The starting design is an antibody Fv modelled against an AraC-like DNA-binding protein from Bacteroidota.

Target: MHIDDIKAVYAIKSRLQLNLNEPPNIALLAKEAHMSAPKLRKLFKQTFGKGVFEYYQSTRMQEAAQLLKEKRLTVSEAGYRLGFTNLSHFSRVFEQYMGMKPKKYQSQQ

Starting Fv: VH: QVQLQQPGTDLVKPGASVKLSCKASGYTFTDYDMHWVKQRPGQGLEWIGNINPEIDISNQNEKFKNKATLTVDKSSSTAYMHLSSLTSEDSAVYYCAIDSFSDGYWGQGTTLTVSS VL: DIVMTQSQKFMSTSVGDRVSVTCKASQNVYGSLAWYQQKPGQSPKALIYSNSRRYSGVPDRFTGSGSGTDFTLTISDVQSEDLTEYFCEQSYGSTQTFGGGTKLEIK

Backbone model:
């Protein structure tokens, strides 16, 4: 594995962590990393153990859980801050990743 | 019992405006987005937009940006859709709907007729 | 906008058969696919959410499947009341969109 490929994959990871309110565009990320989309998908999963979108989504849900734990935001506000415009979709994704609905999660914190 | 109560019909003239209502009961009004959907006779479903009644933020289909305005009245648990500059293309059934985790609820629809 | 395509506007089937209604999204909708049933003169009824989960009270003969861009609603043991229209919908995009619908008719 080339050192430039490793650096590019880590740069993509850092970019995903900084922009949690918009879904990743694999084609644009691959272009920025100077590699094909199939290669980026392969190397990212090889390096981090999950695909680009799954990494992004799990990171969003970890941030949502933190926001709800701090109790400064309502469930609606947390969902919107993370780029969800459909509250039911946010709630279903949160339950998938966190094991319970966001309102219940918040009430238990 | 979740219910979304809509008036059955409304008859209006071209160029006028109308405010369609959707009165919710049987759940906490601020828990779910309220969605609005248009269906012209014999045609499919077209999403107009939604509104989150807790934070009063709406998202709309760009096609309806200058046609529809979505509002809520929390004190009466009622959602409203204002349609402006009515034409015959606005003649349709208009539904309100919510989507909870395990249940989807739709109003019975308001049939709007725009006729001279 | 994400375009939802139901390529078959009409499908013929018989009571007791197994039929599959298809829906294709113009891009990945990431687990936000729903299916609705609409009988003539009635409001839509929710069947499936999150690609494959049944709404409460929906008979288990209705099965949603698929991921990414290709989705299927399968009706096993078709009943006479199932001979009506079905729509897919995605709620991933900022504009939620429906497929054009598929009417199931008696063969």

Binder residues carry H: or L: for the heavy or light chain, numbered sequentially rather than by an antibody scheme. Target residues have no prefix. CDR-H2 lies against the helix bearing S76 and Y80, CDR-H3 meets S88, S91 and R92, and light-chain tyrosines reach P23, F53 and R92. Nothing here is measured in a lab: every structure and outcome is a computed prediction. Each mutant is built on the best design so far, the incumbent, and compared with it.

Is H:D33G/H:F101W/L:Y92L worth making, when H:D33 hydrogen-bonds to the L87 backbone, H:F101 lies against S91, R92 and K101, and L:Y92 touches P23? Probably not; binding is predicted to fall sharply. No reliable pose emerges, so contacts cannot tell us which substitution is responsible.

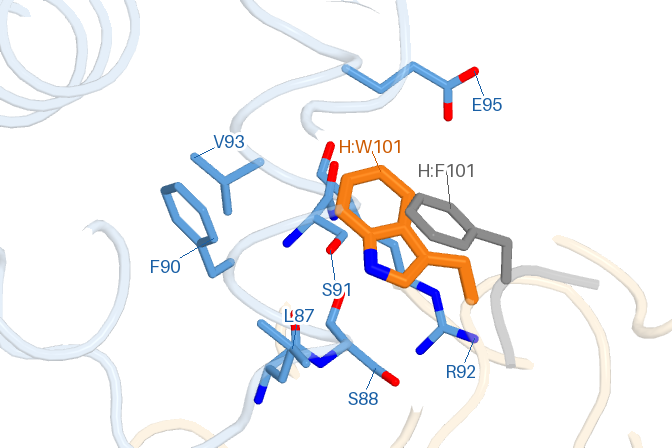
H:F101W is overlaid on the earlier pose near S91 and R92, with the old side chain gray, the new one orange and target residues blue. Each close-up shows one of several predicted models, with close polar atoms joined by dashes; the text follows the consensus of the predictions, so the two can differ.

Would H:F101Q/L:Y92F, changing those same rings beside R92 and P23, give a better binder? Yes, a better one is predicted, and it becomes the incumbent. H:Q101 stays against R92 and adds hydrogen bonds to S91 and K101, while L:F92 meets F53. Glutamine plausibly suits the polar patch and phenylalanine the greasy one, though their contributions cannot be separated.

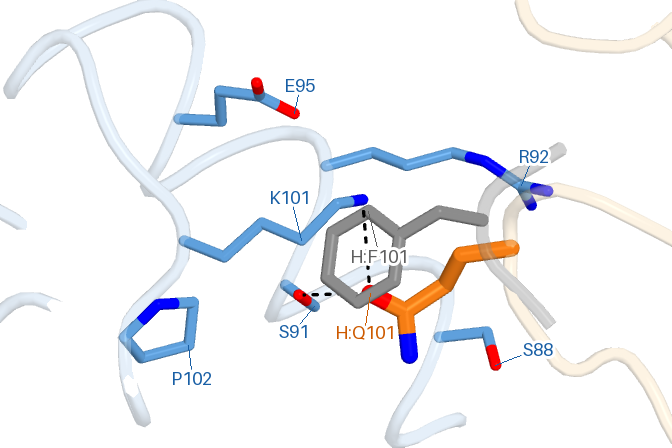
H:F101Q is shown with S88, S91, R92 and K101.

H:I57 rests on Y80, so does H:I57F bind better or worse? Better; predicted binding improves, and the substitution is kept. H:F57 also rests on Y80, probably offering that ring a broader surface. Elsewhere, H:N52 settles against Y80, and L:S91 and L:Q96 against N86, while H:D33 and H:E54 lose some contact.

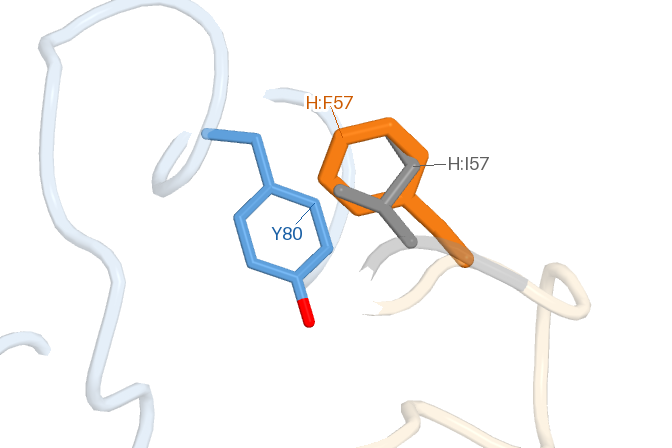
H:I57F is shown beside Y80.

H:D33 bonds to the L87 backbone, L:S91 touches N86, and L:S94 grazes T85. Is H:D33E/L:S91V/L:S94A worth a try? Probably, yes. A gain in binding is predicted, making this the incumbent. The longer H:E33 keeps the backbone bond, lies along N86 and L87, and hydrogen-bonds to Y80. L:V91 meets H89, L:S32 gains a hydrogen bond to it, and the L:A94 backbone bonds to T85. A closer fit around this target loop may outweigh the loss of a salt bridge between H:D31 and K103, but no single substitution can claim the gain.

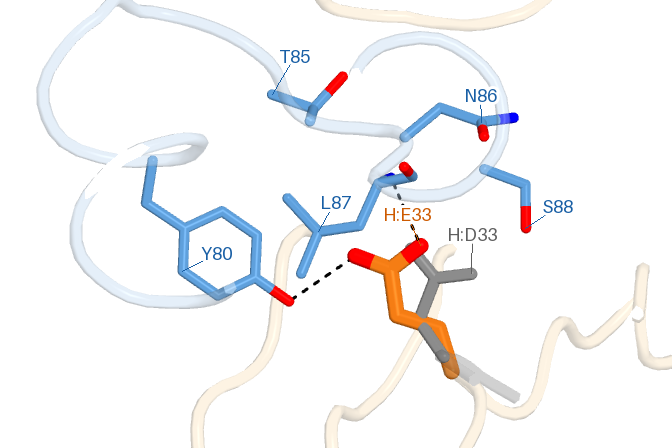
H:D33E is shown with Y80, N86 and L87.

L:Y49 leans on R92, L:Y55 hydrogen-bonds to it, and L:V91 touches H89. Would ordering L:Y49I/L:Y55W/L:V91D get us a better binder? No, a far worse one is predicted, with no dependable pose. Disturbing the tyrosines around R92 or putting a charge beside H89 could each contribute.

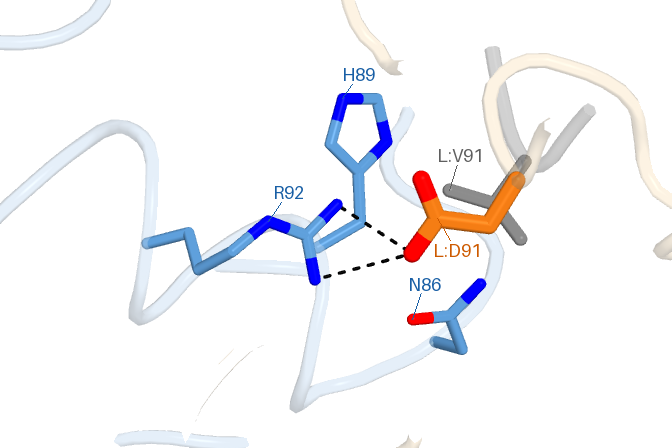
L:V91D is shown with N86, H89 and R92.

H:N50 bonds to the T85 backbone, H:N52 bonds to S76 and Y80, and L:Y49 flanks R92. Is H:N50R/H:N52D/L:Y49W better or worse than the incumbent? Much worse; predicted binding drops steeply. The model cannot place this mutant with confidence, so crowding by the larger side chains is only a guess.

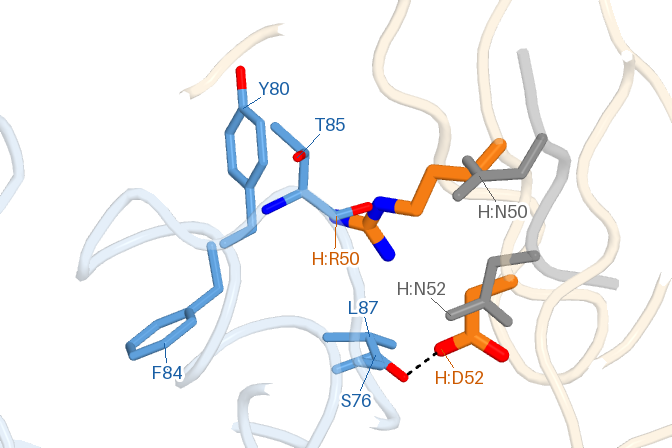
H:N52D and H:N50R are shown near S76, Y80 and T85.

Is L:Y49S alone worthwhile, removing the ring that leans on R92? Not for binding; little change is expected, and the incumbent stays. The serine still touches R92 and adds a hydrogen bond, while L:R53 comes near the similarly charged K101. The ring at this framework position appears dispensable.

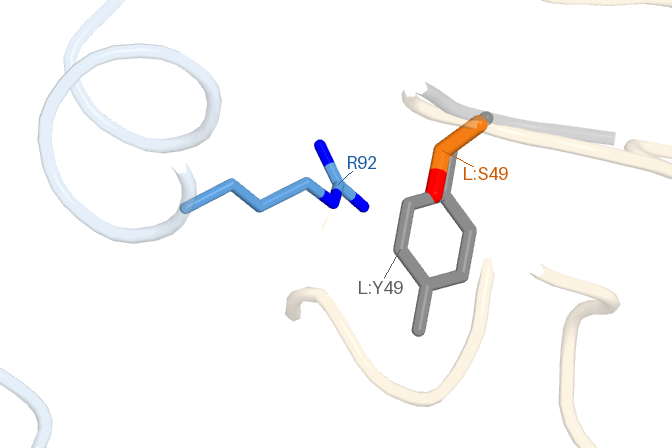
L:Y49S is shown beside R92.

With L:F92 now lying against both P23 and F53, would L:F92S make a better binder? No, a worse one is predicted. Serine leaves both partners and only brushes H89. It is probably too small and polar to cover this hydrophobic patch.

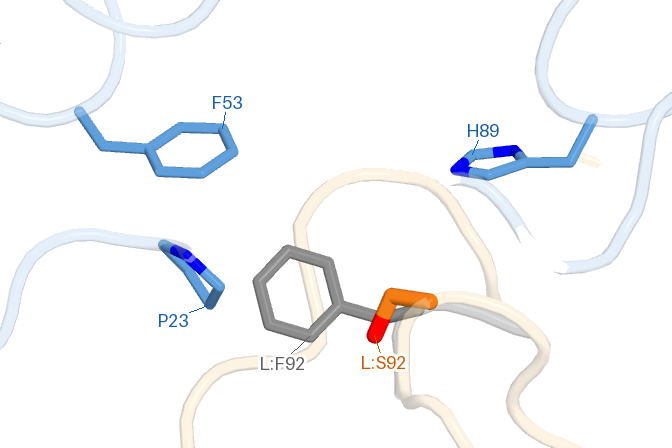
L:F92S is shown with P23, F53 and H89.

H:F57 rests on Y80, while H:D99 contacts S88 and forms a salt bridge with R92. Does H:F57Y/H:D99N help or hurt? It hurts; predicted binding falls a long way, and no trustworthy pose remains. Losing the negative charge is a plausible cause, although the added hydroxyl could also matter.

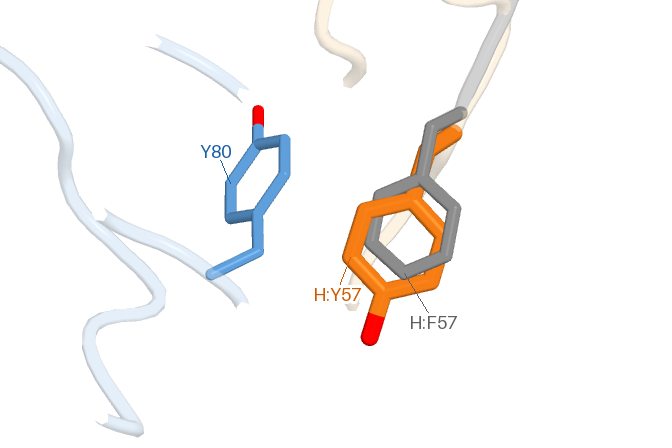
H:F57Y is overlaid on the earlier pose beside Y80.

Is H:D99E/L:Y30H/L:V91E worth ordering, given that the old residues meet R92, F53 and H89, respectively? Probably not; weaker binding is predicted. H:E99 retains the salt bridge, L:H30 still touches F53, and L:E91 adds its own bridge to R92. The contacts do not readily explain the decline, though H:Q101 trades its hydrogen bond to K101 for one to E95.

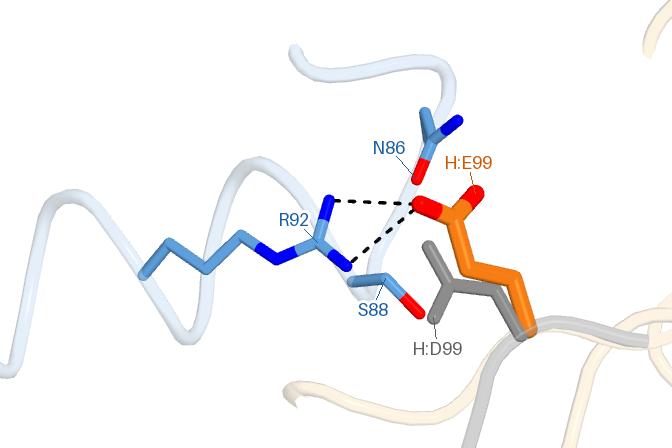
H:D99E is shown with N86, S88 and R92.

H:E33 hydrogen-bonds to Y80 and the L87 backbone, and H:Q101 to S91 and K101. Would restoring the originals with H:E33D/H:Q101F give a better binder? No, the prediction is a worse one. Both residues still touch the target, and H:D31 regains K103, but their bonds to Y80, S91 and K101 disappear, as does the bond from L:Y55 to R92. This suggests that those polar contacts matter as a group.

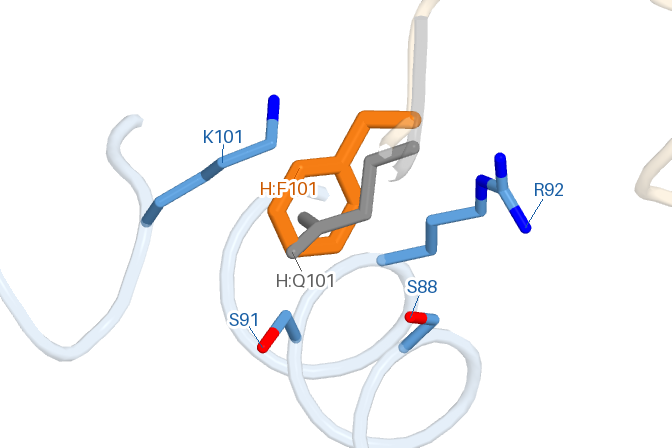
H:Q101F is shown with S88, S91, R92 and K101.

H:H35 only grazes N86, and L:V91 sits against H89. Does H:H35L/L:V91S bind better or worse? Worse; computed binding drops. H:L35 makes no consistent contact, L:S91 turns to N86, and the bond from L:S32 to H89 is lost. Valine may fit better beside H89, but the heavy-chain substitution could share the blame.

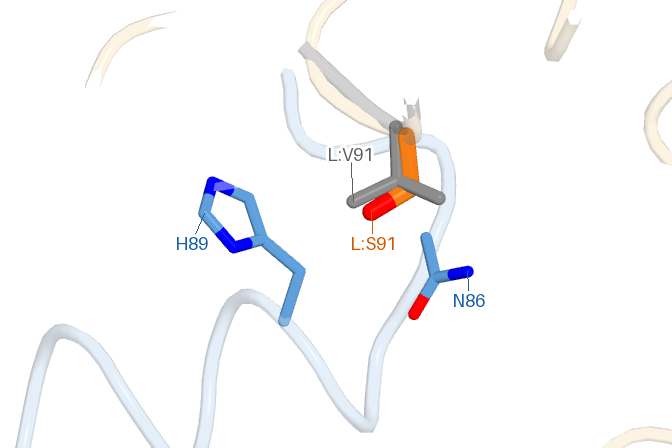
L:V91S is shown with N86 and H89.

Is L:Y55R worth making, replacing the tyrosine that hydrogen-bonds to R92? Probably not; a large loss of binding is predicted. The new arginine lies close to R92, the pose shifts, and H:Q101 loses its bond to S91. Repulsion between the positive charges is the likely reason.

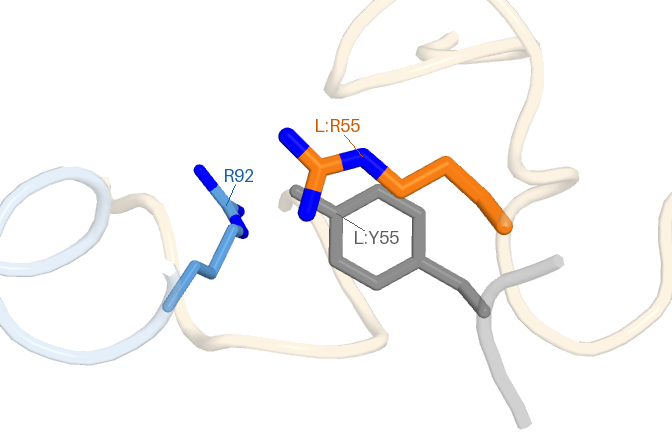
L:Y55R is shown beside R92.

Would H:D99H, swapping the aspartate that holds S88 and R92, deliver a better binder? No, a much worse one is expected. Histidine scarcely reaches S88 and makes no salt bridge. The Fv shifts, and H:Q101 loses contacts with S88, R92 and K101, suggesting that the aspartate anchors CDR-H3.

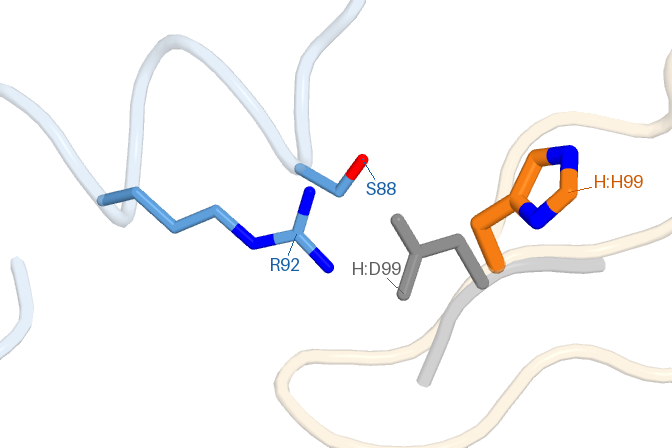
H:D99H is shown with S88 and R92.

With H:N50 bonded to the T85 backbone and H:D99 paired with R92, is H:N50Q/H:D99N better or worse? Far worse; modelled binding drops heavily. H:Q50 keeps the T85 bond, whereas H:N99 retains only its backbone bond to S88. Asparagine is about the size of aspartate but neutral, so the missing salt bridge is the leading suspect, though this mutant does not isolate it.

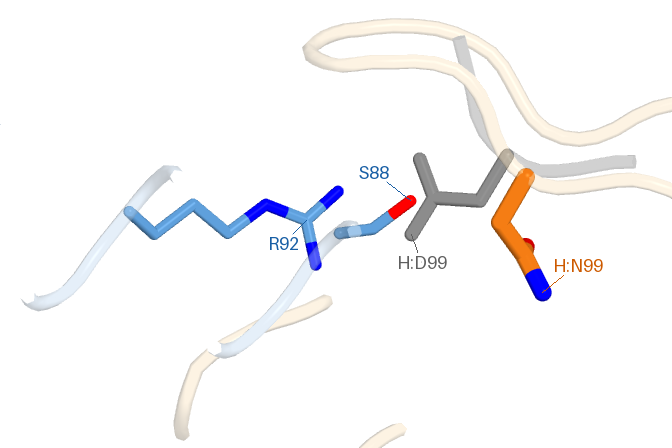
H:D99N is shown with S88 and R92.

Is L:S32K worth trying, where the serine hydrogen-bonds to H89? Probably not; binding is predicted to fall sharply. There is no reliable pose to inspect, but a long, charged lysine may not fit where serine does.

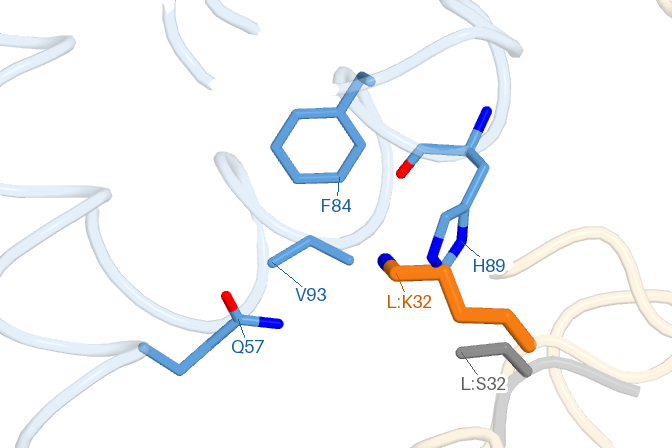
L:S32K is overlaid on the earlier pose near Q57, F84, H89 and V93.

The best design overall is therefore H:D33E/H:I57F/H:F101Q/L:S91V/L:Y92F/L:S94A. It is predicted to bind far better than the start, and its interface is modelled with confidence.

Final Fv: VH: QVQLQQPGTDLVKPGASVKLSCKASGYTFTDYEMHWVKQRPGQGLEWIGNINPEIDFSNQNEKFKNKATLTVDKSSSTAYMHLSSLTSEDSAVYYCAIDSQSDGYWGQGTTLTVSS VL: DIVMTQSQKFMSTSVGDRVSVTCKASQNVYGSLAWYQQKPGQSPKALIYSNSRRYSGVPDRFTGSGSGTDFTLTISDVQSEDLTEYFCEQVFGATQTFGGGTKLEIK

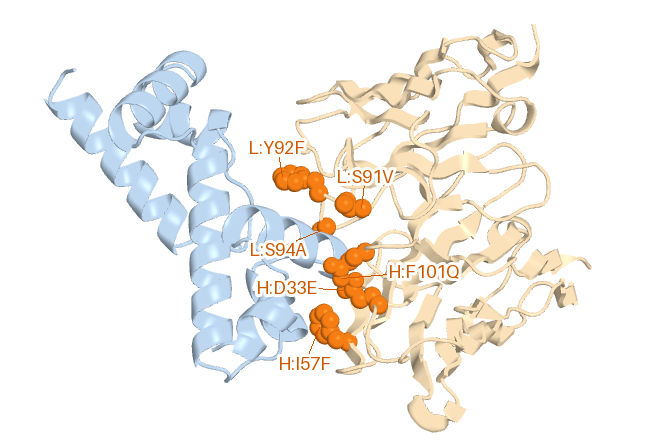
The final complex is shown with the target pale blue, the binder pale orange and side chains that differ from the start as orange spheres.

Against this target, the predictions favor a binder that surrounds R92 with complementary partners: aspartate at H:99 for the salt bridge, tyrosine at L:55 for a hydrogen bond, and glutamine at H:101, which also reaches S91 and K101. Nearby, L:49 accepts either tyrosine or serine. They also favor phenylalanine at H:57 against Y80 and at L:92 against P23 and F53. Along the stretch from T85 to H89, the preferred set is glutamate at H:33, valine at L:91 and alanine at L:94, though these are only tested in combinations. A small serine at L:32 bonds to H89, while asparagines at H:50 and H:52 hold T85, S76 and Y80.

The predictions argue against removing the acid at H:99, bringing a positive charge up to R92, putting lysine at L:32 or shrinking L:92 to serine. Nor do they reward salt bridges for their own sake: mutants that add another to R92 or recover the one to K103 are still predicted to bind less well.